The target is a rhodanese-related sulfurtransferase, or possibly one domain of it.

Target sequence: MKSVKEMVDEANAIVDHLPGAEALALHGREDVTFVDLRDIRELKREGRVPGAFHCPRGMLEFWLDPASPYANDVFQKGGTYVFFCAAGWRSALAARTAQEMGLEGVTHIEDGFAGWRDAGGAVETD

Starting nanobody, numbered sequentially along the chain: EVQLVESGGGVVQPGGSLRLSCVASRITVSIRTMAWYRQTPGNQRDWLATILSSGYKLYADSVKGRFTVSRDNAKNTVYLQMNSLRPEDTALYYCRDNNHDYWGQGTLVTVSS

Computed backbone of the complex, before any changes:
């Protein structure tokens, strides 16, 4: 059975990624959409990146596909999409999947929300 | 093995310009996130600029407007154009492949009269 670690390593070899410290420079730009892939309970407990679009990992493919009944217009904006999860593993897999589906401009935060917070990124709590 | 070789460093007067080059082997820079960092003695490396595989560019506030990152895909090379150099820009400059966390050996830039 192929391990998730092996899958993440393979994904990171072919998708863009950057540490949270570099991702700070993208925050607030009109042509950049941050996409939070965490479960809603993680957002409630840990806080949010201000302005990030919440797309739980389990719905991503269905929100991306314009022919899906669940298609979300956020993925038609164009520009740069910065995917993230808690630690960068789910977002690595998600970025690879989105790239395979034809989403352009996708990158992800390799150390996730943890790296974002460690770098001093803005956090919004409910 | 991936190799990143920086060049173009040297001694330049304040207000001058330099263009640094990072030639890559065993990777294709057009499909990588590539970054420039610098380091002064006794300090950690400071991030300067990043170019995503899409061509999207981002810069640290300390160099925005003075430095430009770019690439030439045919030469498998990433550049850092440095303008309006100041003595505090004196440092060892590194190229990084973010996808595999590979670093070059560095090229020295000295800005002095």
């Amino acid at each position: 059975m192929k391990s998730v670690k092996e899958m993440v390593d393979e994904a990171n070899a072919i998708v863009d990624h950057l540490p949270g410290a570099e991702a700070l420079a993208l925050h607030g730009r009109e042509d950049v959409t941050f996409v939070d892939l965490r479960d809603i309970r993680e957002l409630k407990r840990e806080g949010r990146v201000p302005g990030a679009f919440h797309c739980p990992r389990g719905m991503l493919e269905f929100w991306l596909d314009p022919a899906s009944p669940y298609a979300n217009d956020v993925f038609q904006k164009g520009g740069t999409y910065v995917f993230f999860c808690a630690a960068g593993w789910r977002s690595a897999l998600a970025a690879r999947t989105a790239q395979e589906m034809g989403l352009e401009g996708v990158t992800h935060i390799e150390d996730g929300f943890a790296g974002w917070r460690d770098a001093g990124g803005a956090v919004e709590t409910d | 093995e991936v190799q990143l070789v920086e060049s173009g460093g040297g001694v330049v007067q304040p207000g001058g310009s330099l263009r640094l080059s990072c030639v890559a082997s065993r990777i294709t820079v057009s499909i990588r996130t590539m970054a420039w960092y610098r380091q002064t003695p006794g300090n950690q490396r400071d991030w300067l600029a990043t170019i995503l595989s899409s061509g999207y560019k981002l810069y640290a506030d300390s160099v925005k407007g003075r430095f430009t990152v770019s690439r030439d895909n045919a030469k498998n090379t990433v550049y850092l154009q440095m303008n309006s150099l100041r003595p505090e820009d004196t440092a060892l400059y590194y190229c990084r492949d973010n996808n595999h966390d590979y670093w070059g050996q560095g090229t020295l830039v000295t800005v002095s009269s």

All structures here are computed, and every outcome is a prediction from the modelled interface rather than a measurement.

How does Ala35Leu + Asn99Glu, in the binder's CDR1 and CDR3, compare with the starting design?

Prediction: The mutant ranks far lower and has no reliable pose. Ala35 only grazes the target's Glu22, while Asn99 hydrogen-bonds to the target backbone at Asn12 and Val15 and, through its own backbone, to His17. Glutamate cannot donate hydrogen bonds as an amide does, and leucine needs more room, so either could be responsible. The start remains the working design.

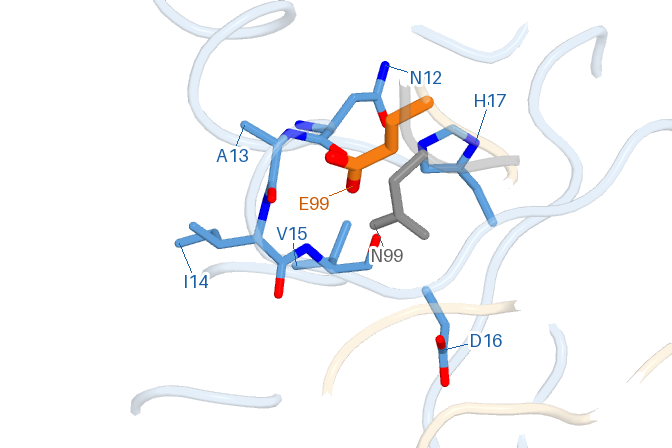
Asn99Glu, overlaid on the earlier pose, beside target residues Asn12 to His17, with the old side chain gray, the new one orange and the target's residues blue. Dashes in these pictures mark polar contacts in a single prediction; the discussion ignores those that don't recur across predictions.

What follows from Thr50His in CDR2 and Asn98Ser in CDR3, made together?

Prediction: Thr50His + Asn98Ser is a much poorer predicted binder, with no dependable placement on the target. Both original residues hydrogen-bond to Glu22, on a target helix. Changing two of this carboxylate's partners at once may disturb its network, though the two effects cannot be separated.

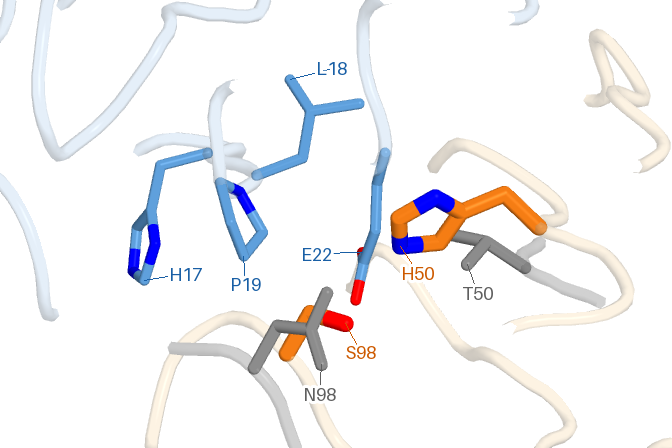
Asn98Ser and Thr50His with the target's His17, Leu18, Pro19 and Glu22.

How does the binder fare with Ser54Gln + Asn99Tyr, in CDR2 and CDR3?

Prediction: It is predicted to bind far worse. Ser54 lies at the edge of the target's Asp16, and Gln54 reaches a hydrogen bond with target Thr80. Tyr99 keeps the backbone bond to target His17 but loses those to Asn12 and Val15. The binder's Asn98 gains a backbone bond to His17, and its Lys64 is no longer near the like charge of target Arg29. These apparent gains may not make up for the missing amide at 99.

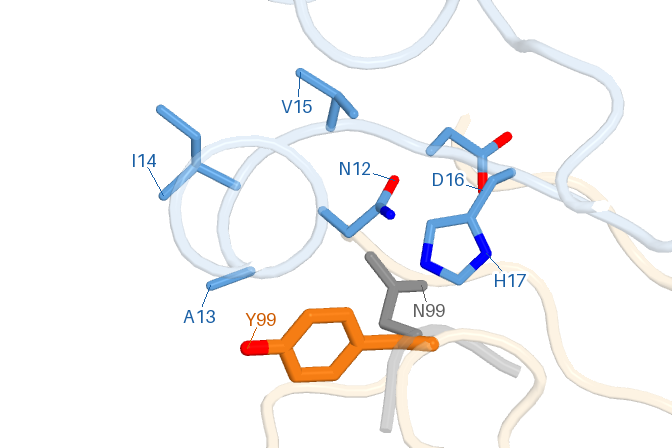
Asn99Tyr alongside the target loop and helix end spanning Asn12 to His17.

What is the effect of Arg32Lys + Thr33Trp, both in CDR1?

Prediction: The pair is predicted to impair binding severely. Arg32 brushes the target's Ala13 and Asp16, whereas Lys32 makes no lasting contact. Thr33's side-chain and backbone hydrogen bonds to Asp16 give way to Trp33 lying against Asp16 and His17 and bonding to the His17 backbone. In CDR3, Asn98 gains a backbone bond to target His17 but releases Glu22, and Asn99 loses Asn12 and Val15. The large indole may be displacing the neighbouring polar contacts.

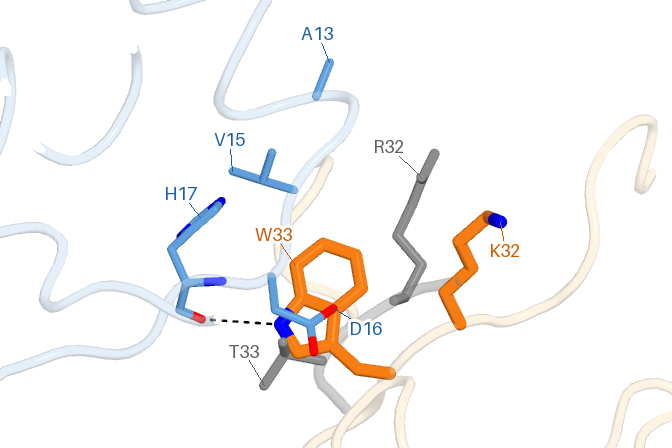
Thr33Trp and Arg32Lys near the target's Ala13, Val15, Asp16 and His17.

Where does Lys57Trp + Asn98Ser, in CDR2 and CDR3, rank?

Prediction: It ranks far below the working design, and its pose is uncertain. Lys57 has only marginal contact with the target's Arg29, while Asn98 bonds to target Glu22. With no trustworthy new contacts to inspect, the loss cannot be assigned to either replacement.

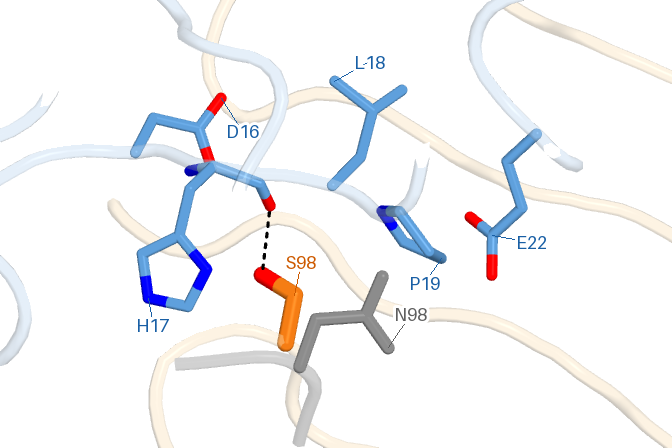
Asn98Ser with target residues Asp16 to Pro19 and Glu22.

What does Thr33Phe + His100Gly do to CDR1 and CDR3?

Prediction: The mutant is a far poorer predicted binder and finds no convincing position. Phenylalanine lacks the hydroxyl that Thr33 offers the target's Asp16. Glycine removes the ring that His100 rests against target Ala13, and may also loosen the loop.

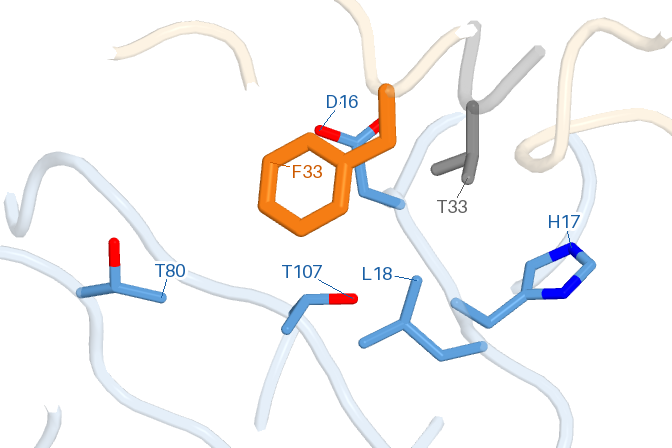
Thr33Phe amid the target's Asp16, His17, Leu18, Thr80 and Thr107.

How does Thr33Trp + His100Gly, at the same two positions, compare with the working design?

Prediction: This combination is also predicted to bind much worse, without a reliable pose. Tryptophan can donate a hydrogen bond, but its donor sits on a large rigid ring, probably a poor substitute for a compact hydroxyl beside the target's Asp16. The glycine's share of the loss is unknown.

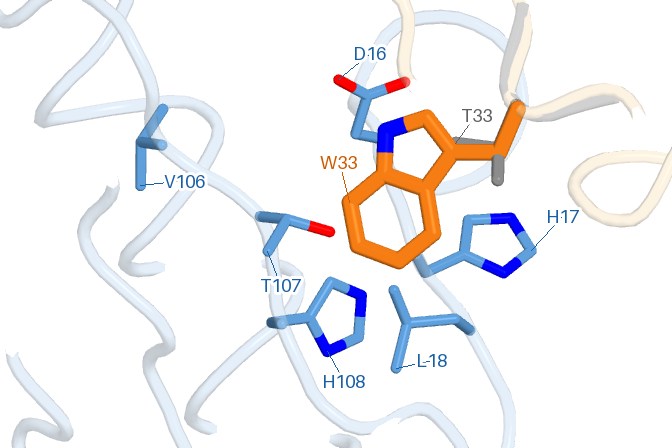
Thr33Trp, overlaid on the earlier pose, with target residues Asp16 to Leu18 and Val106 to His108.

What happens with Thr33Tyr alone?

Prediction: This single replacement is predicted to impair binding greatly, and the complex cannot be modelled with confidence. Tyrosine has a hydroxyl, but holds it much farther from the backbone than threonine does. Since every aromatic tried here fares badly, the space beside the target's Asp16 probably suits a small side chain.

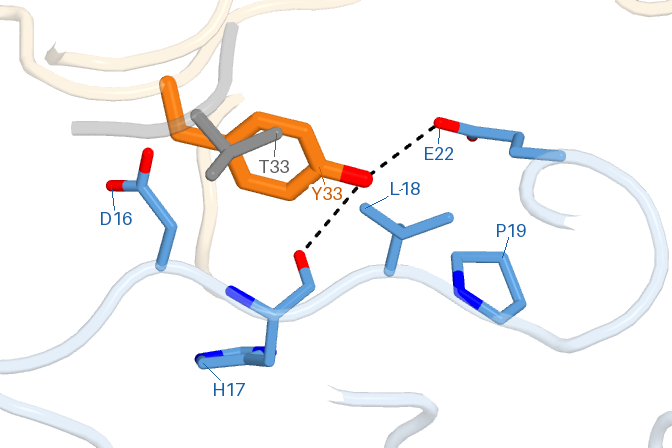
Thr33Tyr near the target's Asp16, His17, Leu18, Pro19 and Glu22.

How does CDR2 respond to Leu52Phe + Tyr56Trp?

Prediction: The mutant ranks far lower, with no well-defined pose. Leu52 lightly touches the target's Asp16, Leu18, Thr80 and Thr107. Tyr56 lies against target Leu26, Arg29, Asp31 and Val32, and hydrogen-bonds to Arg29 and Asp31. Tryptophan keeps an aromatic surface but drops the hydroxyl, while phenylalanine may crowd position 52. Either could explain the result.

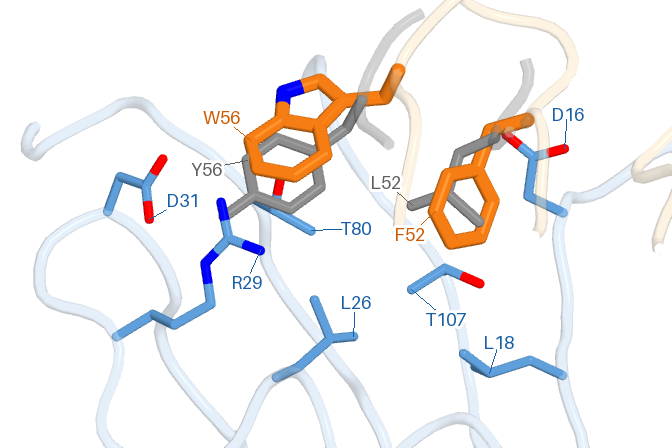
Tyr56Trp and Leu52Phe with target residues including Asp16, Leu18, Leu26, Arg29 and Asp31.

What comes of Arg96Pro, at the base of CDR3?

Prediction: It is a much poorer predicted binder, and its placement is unreliable. Arg96 only skims the target's Pro19, Glu22 and Glu110, so direct contacts explain little. Proline removes a positive charge near two glutamates and restricts the backbone, which may distort the loop.

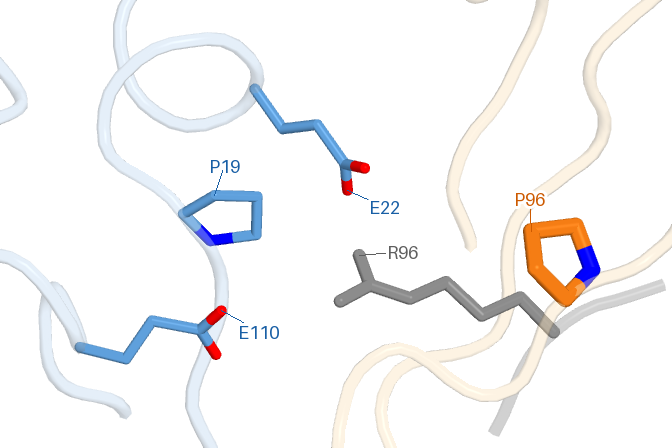
Arg96Pro beside the target's Pro19, Glu22 and Glu110.

How does Thr33Ser + His100Tyr, in CDR1 and CDR3, compare?

Prediction: It ranks about level with the working design, which stays unchanged. Ser33 keeps the backbone hydrogen bond to the target's Asp16 but not the side-chain one, and the binder's Ser53 now packs against Asp16. Tyr100 makes no steady contact where histidine touched target Ala13. A small residue at 33 appears acceptable, and the Ala13 contact seems dispensable in this combination.

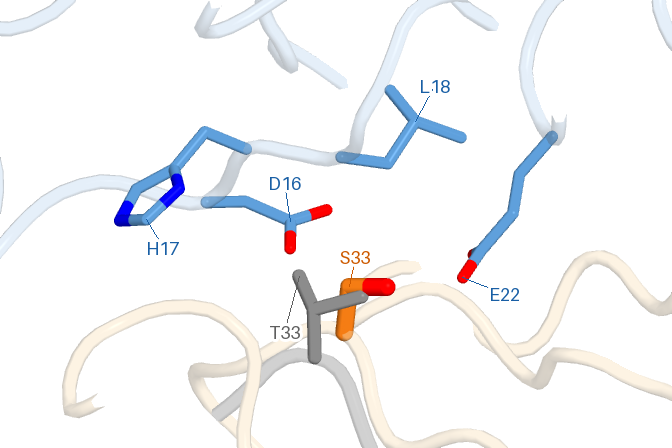
Thr33Ser with the target's Asp16, His17, Leu18 and Glu22.

What is the outcome of Ser53Tyr + His100Glu, in CDR2 and CDR3?

Prediction: The mutant is predicted to bind far worse. Tyr53 keeps the backbone bond to the target's Asp16 but trades serine's side-chain bond for packing. Glu100 still rests on target Ala13, and the binder's Thr33 gains a bond to the target's His17 backbone. Losing a short hydroxyl at Asp16 may be costly, as may adding negative charge near this acidic surface.

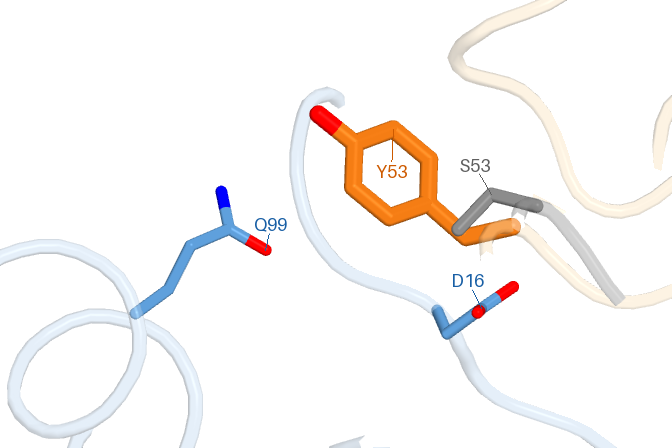
Ser53Tyr next to the target's Asp16 and Gln99.

Where does Ser54Lys + His100Leu, in the same two loops, rank?

Prediction: It ranks far lower. Lys54 loses serine's faint contact with the target's Asp16, while Leu100 preserves the packing on target Ala13. The binder's Asn98 gains a backbone bond to target His17, and its Asn99 loses the bond to Asn12. These modest shifts do not readily explain so large a drop.

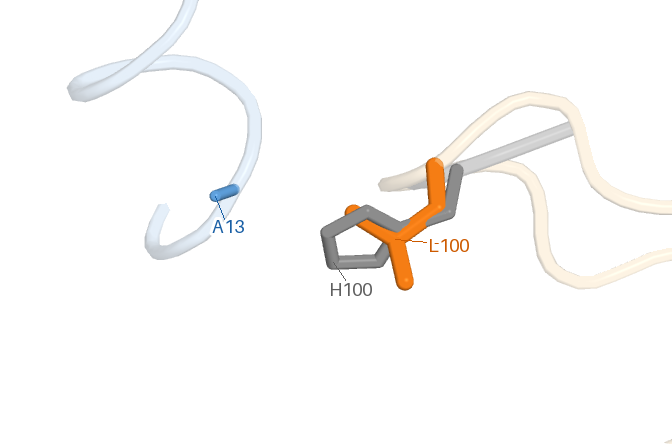
His100Leu beside the target's Ala13.

What does Asn98Ser + His100Asn, both in CDR3, do?

Prediction: This mutant is a better predicted binder and becomes the working design. Ser98 gives up the hydrogen bond to the target's Glu22 and only grazes His17, and Asn100 has just a light touch on target Ala13. Elsewhere in the binder, framework Trp47 gains a hydrogen bond to Glu22, and Leu52 settles against target Asp16 and Leu18.

The gain may come from this resettling, though neither replacement can be credited alone. Asn98Ser also appears in two earlier mutants that rank far lower, so its partner evidently matters.

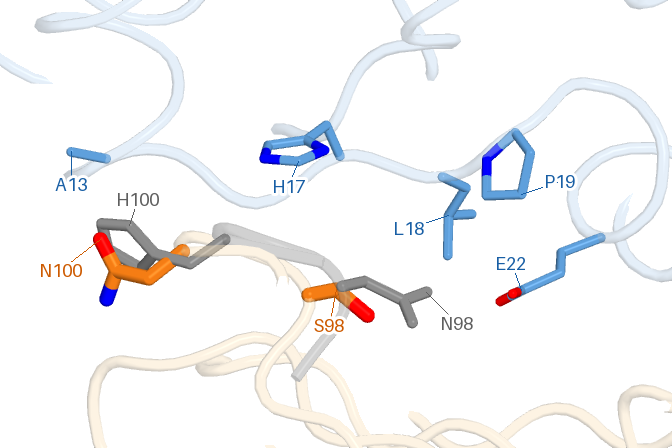
Asn98Ser and His100Asn with the target's Ala13, His17, Leu18, Pro19 and Glu22.

How does Ser98Gln change this working design?

Prediction: The replacement is predicted to improve binding and is carried forward. Where serine only brushes the target's His17, glutamine hydrogen-bonds to its backbone. The longer side chain plausibly spans a gap that serine leaves open.

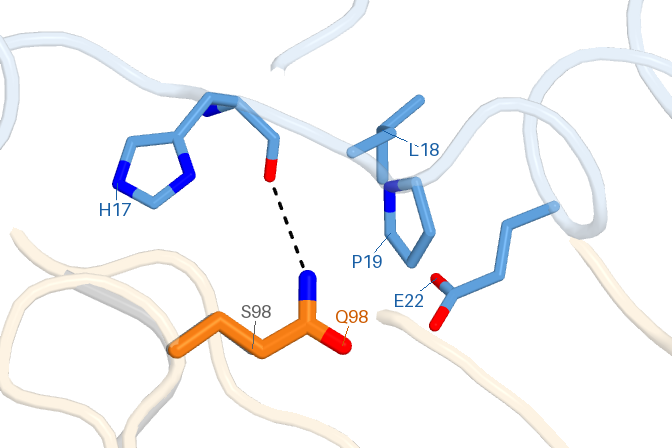
Ser98Gln near the target's His17, Leu18, Pro19 and Glu22.

What is the effect of Arg32Asn, in CDR1?

Prediction: Predicted binding is essentially unchanged, and the replacement is not kept. Arg32 lightly touches the target's Ala13 and Asp16, and Asn32 only Asp16. The arginine's length and charge seem to add little at this edge.

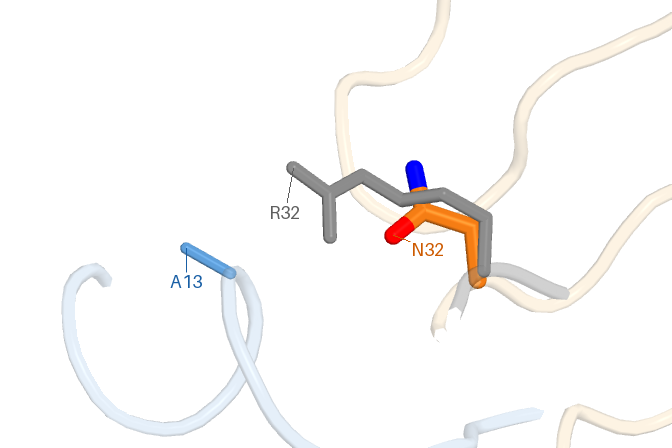
Arg32Asn with the target's Ala13.

How does the working design fare with Arg32Asn + Gln98Tyr?

Prediction: The mutant ranks higher, and both replacements are kept. Asn32 again just grazes the target's Asp16. In place of glutamine's bond to the target backbone, Tyr98 uses its own backbone to bond to His17, packs along His17, Leu18, Pro19 and Glu22, and hydrogen-bonds to Glu22. The binder's Thr50 and Leu52 lose their packing on target Leu18.

Because Arg32Asn alone makes little difference, tyrosine is the likely source of the gain. Its ring can cover the loop while its hydroxyl reaches the carboxylate.

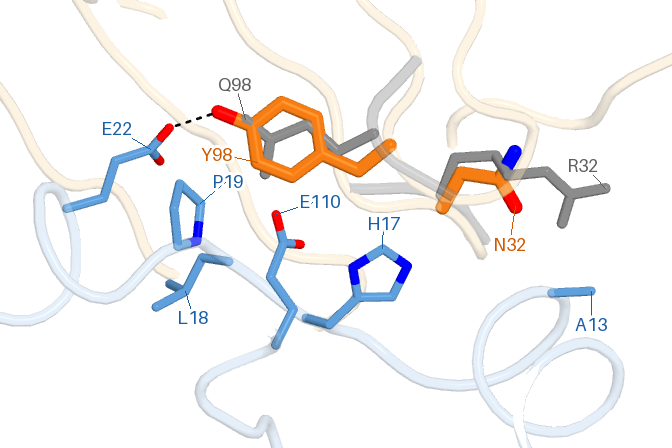
Gln98Tyr and Arg32Asn with target residues including Ala13, His17, Leu18, Pro19 and Glu22.

The best design overall carries Arg32Asn + Asn98Tyr + His100Asn relative to the start. It is a far better predicted binder, with a confidently modelled interface.

Final sequence: EVQLVESGGGVVQPGGSLRLSCVASRITVSINTMAWYRQTPGNQRDWLATILSSGYKLYADSVKGRFTVSRDNAKNTVYLQMNSLRPEDTALYYCRDYNNDYWGQGTLVTVSS

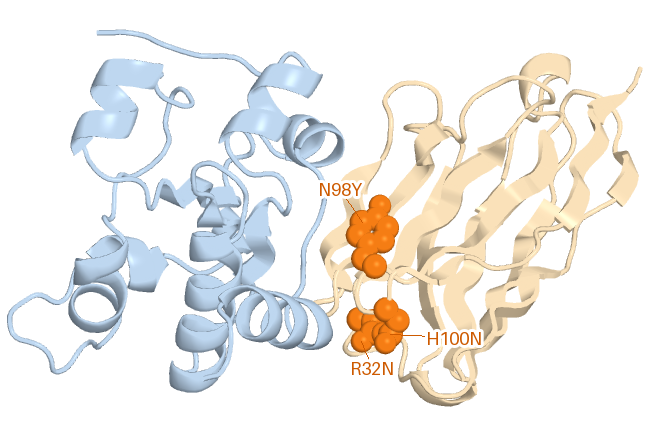
The whole final complex, with the target pale blue, the binder pale orange and side chains that differ from the start shown as orange spheres.

For this target, the predictions favor hydrogen-bond donors around two acidic residues, Asp16 and Glu22. Asp16 is met by small hydroxyl side chains at binder positions 33 and 53. Glu22 is held by the binder's Tyr37, Trp47, Thr50 and Tyr98. Position 98 offers the clearest gains, with glutamine preferred to serine and tyrosine apparently best, combining a hydrogen bond with packing over target His17 to Pro19.

The modelled interface also relies on the binder's Asn99, whose amide suits the target backbone at Asn12 and Val15, and Tyr56, which packs near target Leu26 and bonds to Arg29 and Asp31. Binder leucines at 52 and 58 add packing, the first on target Asp16 and Thr107 and the second on the Glu22 to Leu26 helix. Binder positions 32 and 100 make little contact in the final design and accept asparagine.

The predictions argue most directly against an aromatic at binder position 33 and proline at 96. Larger residues at 35, 50, 52, 53, 54, 56 or 57, and replacements of Asn99, also accompany large predicted losses, but they are tested only in pairs, so those cautions are less certain.